# Tuning a minibinder against the histidine kinase domain of PfeS

The surface covered by the binder was a largely helical stretch of the histidine kinase domain of PfeS, a sensor protein from Pseudomonas aeruginosa. Leucines and other nonpolar side chains ran along it, interspersed with charged and polar groups. The binder was a minibinder of 89 residues that laid three helices against this surface.

Target sequence: TLSHELRTPLARLRIAHDSELPPEQLRQRLDREIGDMQRLLEDTLDLAWMDTERPQLPTEPVLALSVWEALRDDACFESGWDPARLPCRLGVDCRVEVHLDSLAQAMENLLRNAIRHSPEDGTVSLDGEREGDFWHLRLQDQGPGVAEDQLERIFLPYQRLDDSAGEGFGLGLAIARRAIELQGGRLWASNGKPGLCLHLWLPAAA

Starting binder: SISIYEFKKRRLEAYREVFSRMLRNSGDDDERARAREALFIIRVLFILASMRQILKRMRDNDDDGDDDDAERAEAEFSALLRRLAREIQ

Computed backbone of the complex, before any changes:
Amino acid sequence: TLSHELRTPLARLRIAHDSELPPEQLRQRLDREIGDMQRLLEDTLDLAWMDTERPQLPTEPVLALSVWEALRDDACFESGWDPARLPCRLGVDCRVEVHLDSLAQAMENLLRNAIRHSPEDGTVSLDGEREGDFWHLRLQDQGPGVAEDQLERIFLPYQRLDDSAGEGFGLGLAIARRAIELQGGRLWASNGKPGLCLHLWLPAAA
Amino acid sequence: SISIYEFKKRRLEAYREVFSRMLRNSGDDDERARAREALFIIRVLFILASMRQILKRMRDNDDDGDDDDAERAEAEFSALLRRLAREIQ
Repeated sequence: TLSHELRTPLARLRIAHDSELPPEQLRQRLDREIGDMQRLLEDTLDLAWMDTERPQLPTEPVLALSVWEALRDDACFESGWDPARLPCRLGVDCRVEVHLDSLAQAMENLLRNAIRHSPEDGTVSLDGEREGDFWHLRLQDQGPGVAEDQLERIFLPYQRLDDSAGEGFGLGLAIARRAIELQGGRLWASNGKPGLCLHLWLPAAA
Repeated sequence: SISIYEFKKRRLEAYREVFSRMLRNSGDDDERARAREALFIIRVLFILASMRQILKRMRDNDDDGDDDDAERAEAEFSALLRRLAREIQ
């Protein structure tokens, strides 16, 4: 059962909490254990959610840069990356009509994917441009990219690529694509030179 | 400024509303079981999210040298850990 699966990570968390590690090391160990539990539970919850008839969620004008800045701060805390590795070229004119929490979920999943596949000295950059009634955002990493015939398949649940030993895309990209589509947007991928580019097509706010 | 903790909290609250309605209204035993499990997950995720927010506060308190805030954060974390253990058992 799920409770049984949680007993081991709970035990590890309690042991870490009682340890004599220096404060910074202790906080990092605790955060890692909590993160592992969150990932297990979020995957399970997202599977349950995918089987449920989804309600339409209200949208609002959202400044895309504000969401990015929040995600960058959290990602740097979790990954240890210097913020200079996450450049952004969005202006304050990039306002999208979205459900804020769904956009944040989608972008978080995209960012974690990009960081996971990035080389040690790589960057993950965000830019965008207005295209009619939409904004076209691009999240570019500097990893290996994917084979051209796999670009659509990475959005299927639990997809693994041969060059991602022990790690794959899991549910993150599938969840992100569904979250964006529910808002009238589109999410797709292309290869850069180098890396993978994840494209978000989102309704512009007035 | 926008907090990632707030995004996750709001999302979990929306999911909780949907799964609570499902648990109350479904005549299907399998749907009720799925809803019950999802609601358990949501309770645990709220606790975990709060614990992670406290860890970020503890880092900031060490940088500022505020011992009273650090002591309060540690007590809050310990209380959440005990609650987490109760939920999982």

All structures and binding effects described here came from computation, not measurement. Each trial made replacements in the best design so far, called the incumbent. Residues belong to the binder unless identified as the target's.

## Trial 1: F7Y+R52N

Relative to the starting design, F7Y+R52N made the predicted interaction neither stronger nor weaker. In helix 1, Tyr7 exchanged phenylalanine's contacts with target Val67 and Leu100 for hydrogen bonds to target Glu108 and the target's Gln105 backbone. In helix 2, Asn52 lost arginine's salt bridges to target Asp31 and Glu78. Gains and losses may have cancelled, and neither replacement was kept.

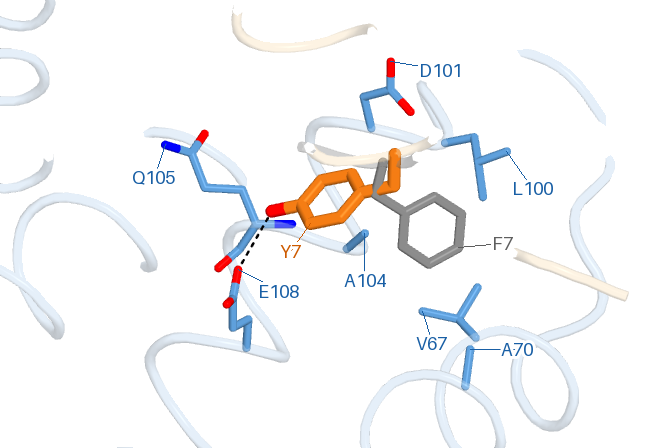
F7Y near target Val67, Leu100, Gln105 and Glu108, with the old side chain gray, the new one orange and target residues blue. Throughout, dashed lines are the polar contacts of just the one model drawn; the description keeps to bonds found in a majority of the models.

## Trial 2: F7R+A49T+A85R

The computed outcome of F7R+A49T+A85R was essentially no change, so the starting design stayed. Arg7 left target Val67 and Leu100 to pair with target Glu108, and Thr49 hydrogen-bonded to target Gln38, which alanine had only grazed. In helix 3, Arg85 reached farther onto target Leu10 and Arg14, but repulsion between the arginines may have offset the added contact.

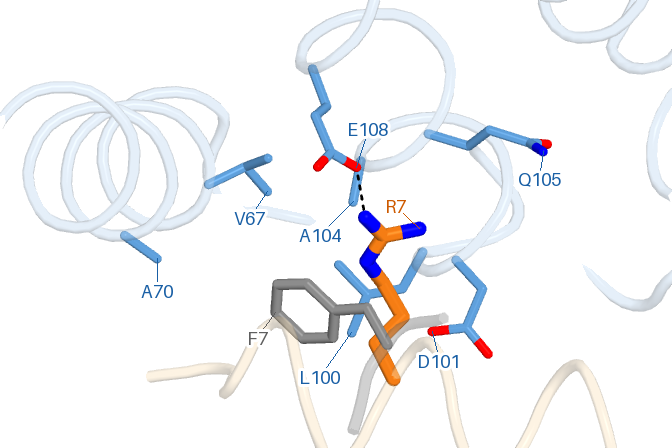
F7R beside target Asp101, Ala104 and Glu108.

## Trial 3: L48I+L55R+L81Y

With L48I+L55R+L81Y, the binder was predicted to perform like the incumbent, which remained. Arg55 turned leucine's simple contact with target Asp31 into a salt bridge, Ile48 lost target Ile34, and Tyr81 shifted from target His17 toward target Leu10. An added charge pair need not bring a net gain, since both partners must shed water to meet.

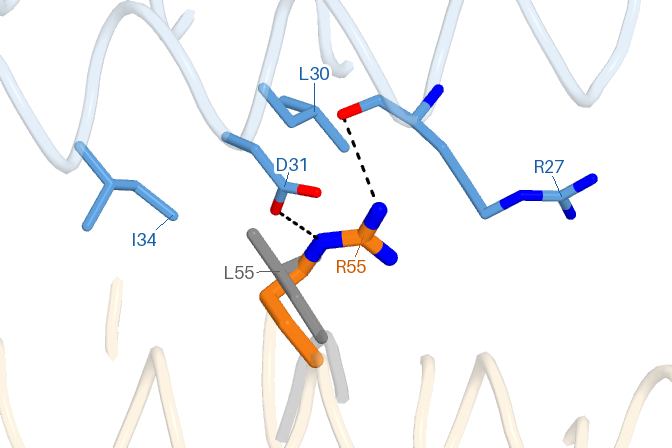
L55R among target Arg27, Leu30, Asp31 and Ile34, with the old binder superimposed on the new pose.

## Trial 4: F7W+F77V

After F7W+F77V, modelled affinity was level with the incumbent's, and the pair was dropped. The larger Trp7 retained phenylalanine's partners and added target Ala70 and Leu71. In helix 3, however, Phe77 had rested against target His17, Leu30 and Ile34, whereas valine merely brushed that histidine. Burial gained at one site was plausibly lost at the other.

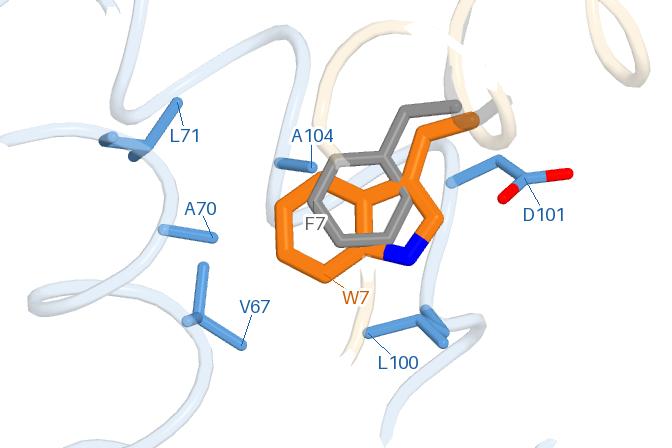
F7W with target Val67, Ala70, Leu71 and Leu100.

## Trial 5: V18F+A38I+D62E

The V18F+A38I+D62E variant was expected to keep the incumbent's affinity and was not adopted. Phe18 met target Thr52 and Arg54 instead of valine's partners, target Trp49 and Pro55. Ile38 settled against target Leu45 and Ala48, where alanine had made little contact. Glu62 preserved the salt bridge to target Arg27 but approached the similarly charged target Glu24, a possible counterweight.

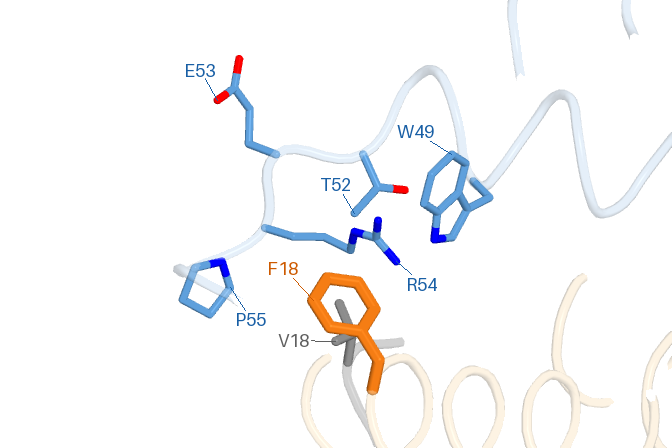
V18F near target Trp49, Thr52, Arg54 and Pro55.

## Trial 6: E37F+A49L

The binder carrying E37F+A49L was predicted to bind more strongly than the incumbent. Both positions lay in helix 2. Phe37 kept glutamate's contact with target Leu2 and added target Thr44, while Leu49, like alanine, scarcely reached target Gln38. Removing a charge beside a nonpolar residue may have helped, but the trial did not separate the replacements. Both were carried forward.

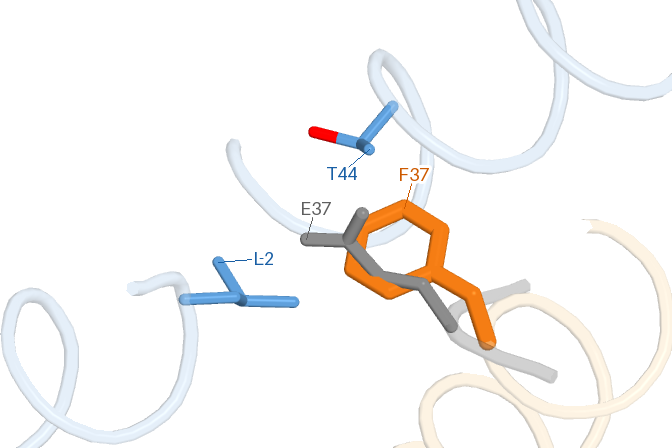
E37F beside target Leu2 and Thr44.

## Trial 7: R16E+K56F+M58A

Relative to the new incumbent, R16E+K56F+M58A weakened the predicted interaction and was discarded. Lys56 had leaned on target Phe77, but Phe56 found no lasting partner, and Ala58 lost methionine's faint contact with target Arg27. Position 16 stayed off the interface, although its charge reversal could have acted indirectly. No single replacement could be blamed.

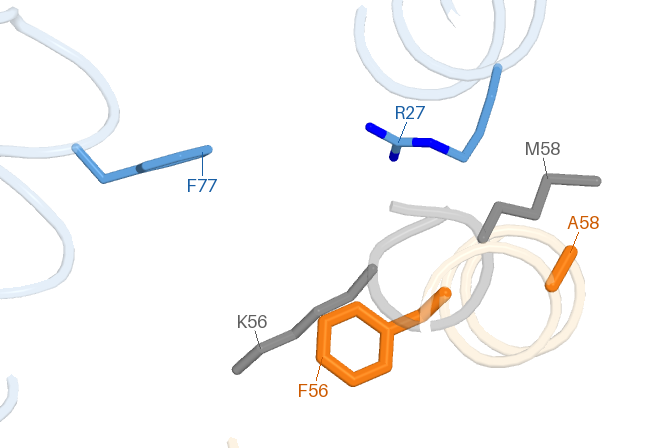
K56F and M58A with target Arg27 and Phe77.

## Trial 8: Y15R+D62W

For modelled engagement of the target, Y15R+D62W brought no real change, and neither was retained. Arg15 preserved tyrosine's contacts with target Leu45 and Trp49 while adding a salt bridge to target Asp46 and a hydrogen bond to target Gln105. Trp62 spread over target Pro23, Glu24 and Arg27 but surrendered aspartate's salt bridge to that arginine, perhaps balancing the gain.

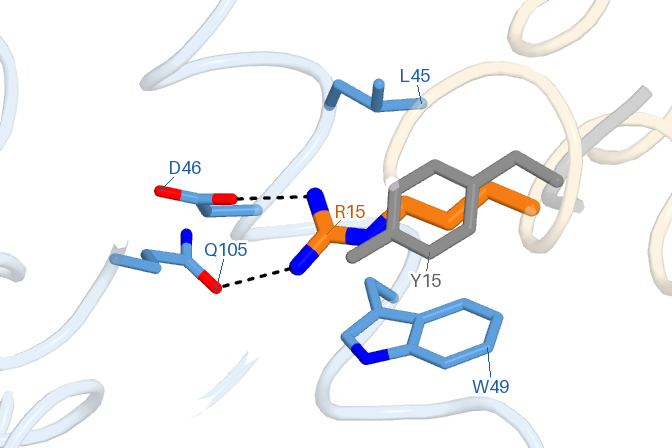
Y15R among target Leu45, Asp46, Trp49 and Gln105.

## Trial 9: I2Y+L48I+E74V

When I2Y+L48I+E74V was assessed, it matched the incumbent in the predictions and did not replace it. In the opening loop, Ile2 had hardly touched target Ala70, whereas tyrosine covered target Ala70, Leu100 and Ala104 and hydrogen-bonded to target Asp101. Ile48 kept leucine's partners. Nonpolar Val74 could not maintain glutamate's hydrogen bond to target His17, which may have evened things out.

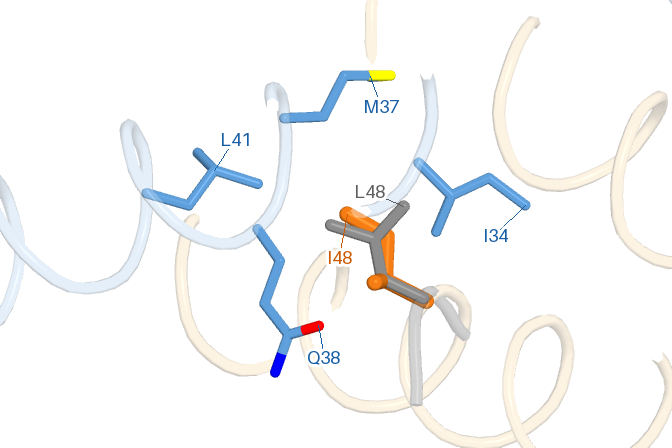
L48I next to target Ile34, Met37 and Gln38.

## Trial 10: L48V+K56Y

After L48V+K56Y, the binder showed a predicted loss in affinity, so the incumbent stood. Val48 still touched target Ile34 and Gln38 but no longer reached target Met37. Tyr56 lay against target Phe77, as lysine had. Looser packing around the shorter valine was a reasonable explanation, though the tyrosine may also have contributed.

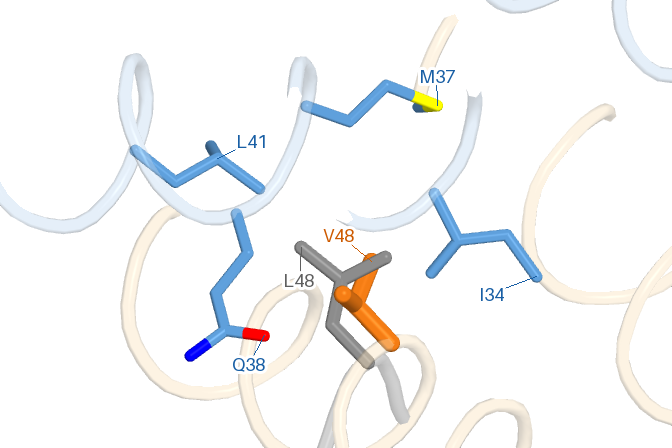
L48V facing target Ile34, Met37, Gln38 and Leu41.

## Trial 11: V18Y+L45A+M58R

The V18Y+L45A+M58R variant kept about the same computed affinity and was set aside. The binder's Leu45 had nestled among target Gln38, Leu41 and Glu42, and alanine gave up nearly all of that contact. Tyr18 held target Trp49 and added target Thr52, possibly compensating. Arg58, like methionine, only skimmed target Arg27.

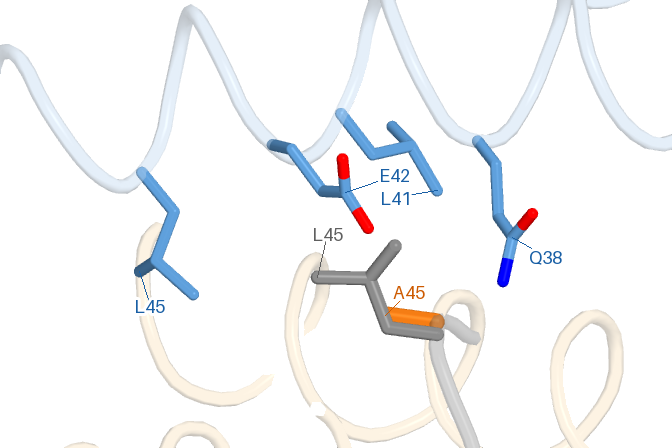
Binder L45A with target Gln38, Leu41, Glu42 and Leu45.

## Trial 12: I42E+M58Q+I88V

The I42E+M58Q+I88V binder was modelled to bind as strongly as the incumbent, which stayed. Glu42 largely lost isoleucine's contact with target Leu45, and Gln58 remained marginal. Near the end of helix 3, Val88 released target Arg7 but held target Leu6 and Leu10. The lost contacts appeared dispensable in this combination.

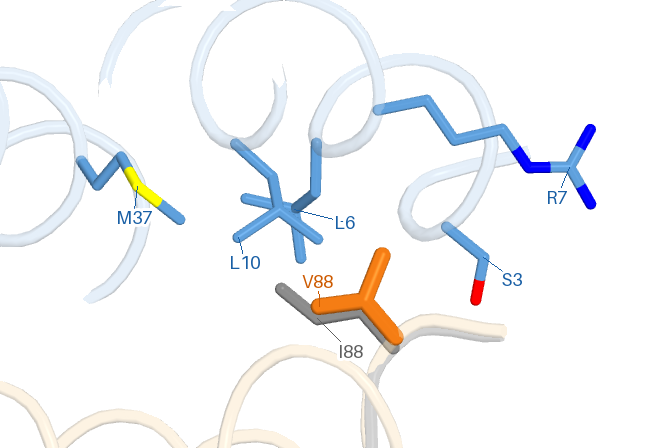
I88V near target Leu6, Arg7 and Leu10.

## Trial 13: F40W+L49A+R52K

Compared with the incumbent, F40W+L49A+R52K made the computed interaction weaker and was not kept. The local contacts did not explain why. Trp40 covered target Leu2 and Leu6 as phenylalanine had, position 49 still only grazed target Gln38, and Lys52 retained arginine's salt bridges to target Asp31 and Glu78 and its hydrogen bond to target Gln38.

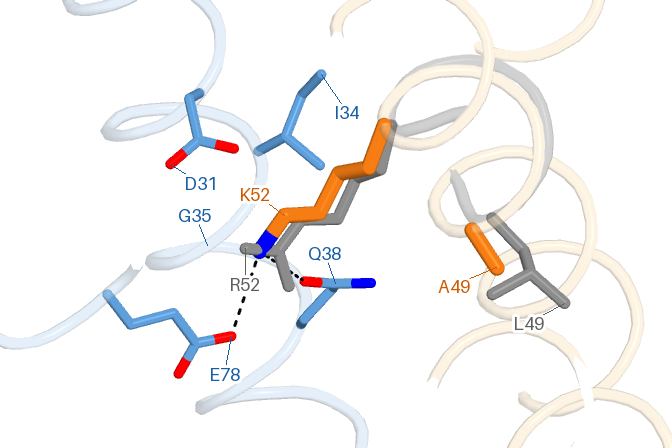
R52K and L49A with target Asp31, Ile34, Gln38 and Glu78.

## Trial 14: R52K+K56H

The predicted outcome of R52K+K56H was a slight loss, leaving the incumbent in place. His56 maintained lysine's contact with target Phe77. Lys52 again kept arginine's partners, now lying near the positive charge of target Arg112 instead of target Arg39. This second setback with lysine hinted that arginine's broader charged group suited the site better, although R52K was never tested alone.

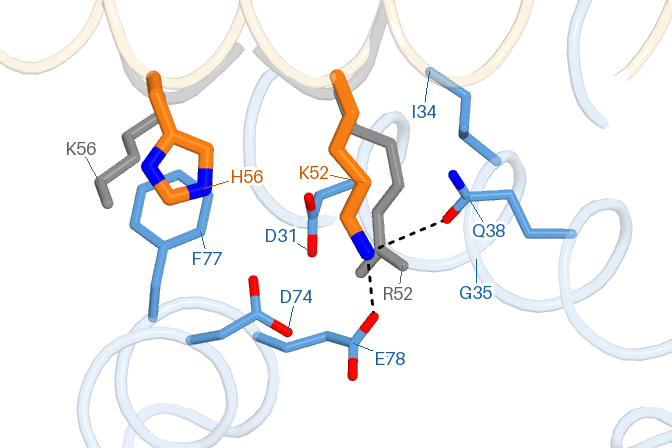
R52K and K56H with target Asp31, Gln38, Phe77 and Glu78.

## Trial 15: V18Y+K56D+M58R

After V18Y+K56D+M58R, expected affinity was on a par with the incumbent's, and nothing was carried forward. Asp56 lost lysine's contact with target Phe77 and sat near the negative charge of target Asp31, while Arg58 had no stable partner. Tyr18 once more extended from target Trp49 to target Thr52, which may have offset those changes.

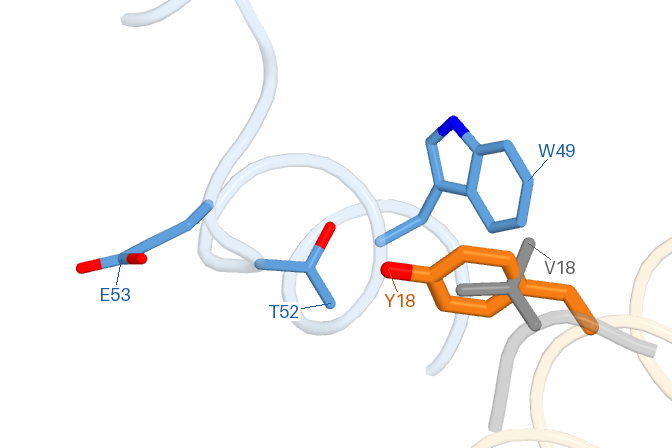
V18Y beside target Trp49, Thr52 and Glu53.

## Trial 16: F37N

The F37N variant was predicted to gain a little affinity and became the incumbent. Phe37 had touched target Leu2 and Thr44, whereas Asn37 made no persistent contact, so the contacts did not explain the gain. This lone replacement did show that the ring was unnecessary. By inference, the benefit in trial 6 came from removing glutamate, introducing Leu49, or both.

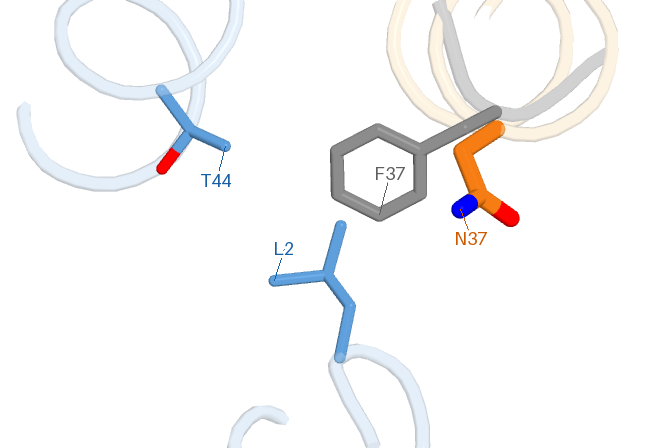
F37N with target Leu2 and Thr44.

## Trial 17: I4M+Y15M+F40W

On evaluation, I4M+Y15M+F40W was predicted to bind more strongly than the incumbent, and all three were carried forward. Met4 kept isoleucine's contacts with target Leu71 and Asp74 and extended to target Ala70, Ala104 and Glu108. Met15 held target Leu45 and Trp49 but lost tyrosine's hydrogen bond to target Asp46. Trp40 added target Ser3 alongside target Leu2 and Leu6. The reach of the flexible Met4 was a plausible contributor, but the credit belonged to the set.

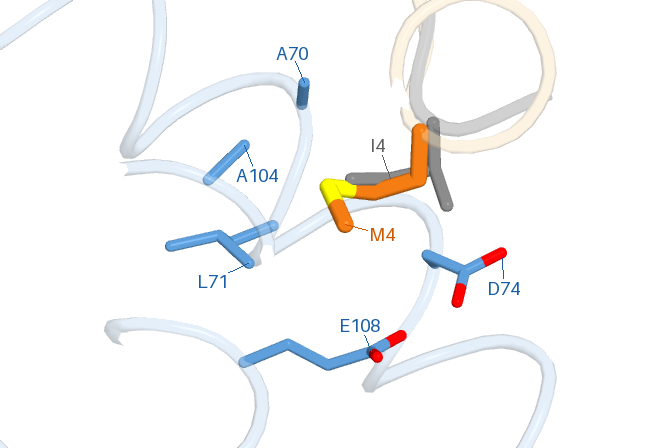
I4M among target Ala70, Leu71, Asp74, Ala104 and Glu108.

## Trial 18: M22Y+R52N

Relative to that incumbent, M22Y+R52N weakened the modelled interaction and was dropped. Tyr22 kept methionine's contact with target Thr52 and hydrogen-bonded to the backbone of target Glu53. The short, neutral Asn52 reduced arginine's salt bridge with target Asp31 to a hydrogen bond and lost target Ile34 and Gln38. That may have caused the decline, but R52N had been tolerated alongside F7Y, so either its setting mattered or Tyr22 carried a cost.

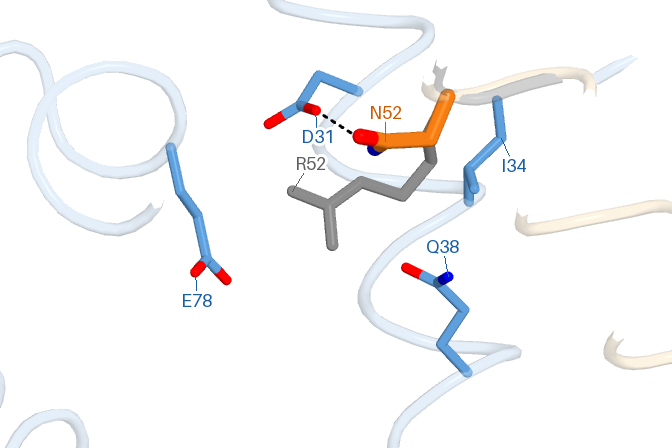
R52N near target Asp31, Ile34, Gln38 and Glu78.

## The resulting design

The best design was the one from trial 17, which differed from the start by I4M+Y15M+E37N+F40W+A49L. It was predicted to bind far better than the starting design, and its interface was modelled with confidence.

Final binder: SISMYEFKKRRLEAMREVFSRMLRNSGDDDERARARNALWIIRVLFILLSMRQILKRMRDNDDDGDDDDAERAEAEFSALLRRLAREIQ

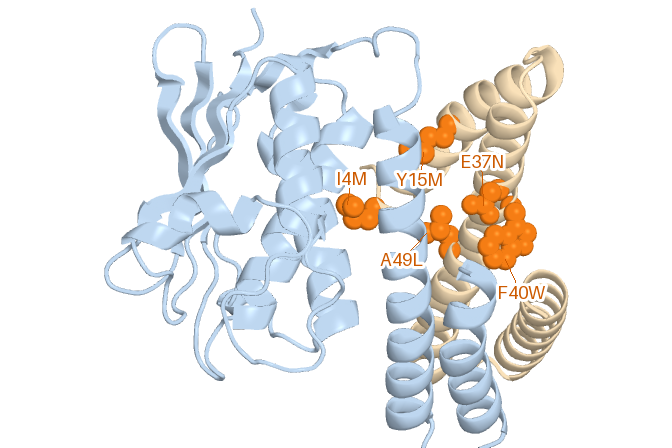
The whole final complex, with the target pale blue, the binder pale orange and side chains that differ from the start as orange spheres.

## What this target wants from a binder

The predictions favored an extended nonpolar face. On helix 1, this meant a long, flexible Met4 and aromatic Phe7 around target Ala70 and Ala104, with Met15 and Phe19 against target Trp49. On helix 2, it meant aromatic Trp40 over target Leu2 and Leu6, aliphatic Ile41 against target Leu41 and Leu45, and Leu48 reaching target Met37. On helix 3, Phe77, Leu81, Leu84 and Ile88 continued the face along the target's leucines. Several of these positions were never varied, so their roles rested on the modelled structure alone.

Among polar positions, the predictions favored Arg52 against target Asp31 and Gln38, and slightly preferred asparagine to phenylalanine at position 37. The best design also matched Lys8, Arg10, Arg11 and Lys56 to acidic target residues, and Asp62 to target Arg27. Leu49 accompanied a gain despite making little contact.

The changes to avoid, all judged in combinations, were shortening position 48 to valine, replacing Arg52, and placing an aromatic ring at position 56. Extra salt bridges and larger rings elsewhere often left predicted binding unchanged, so a new contact was best weighed against what the rest of the interface gave up.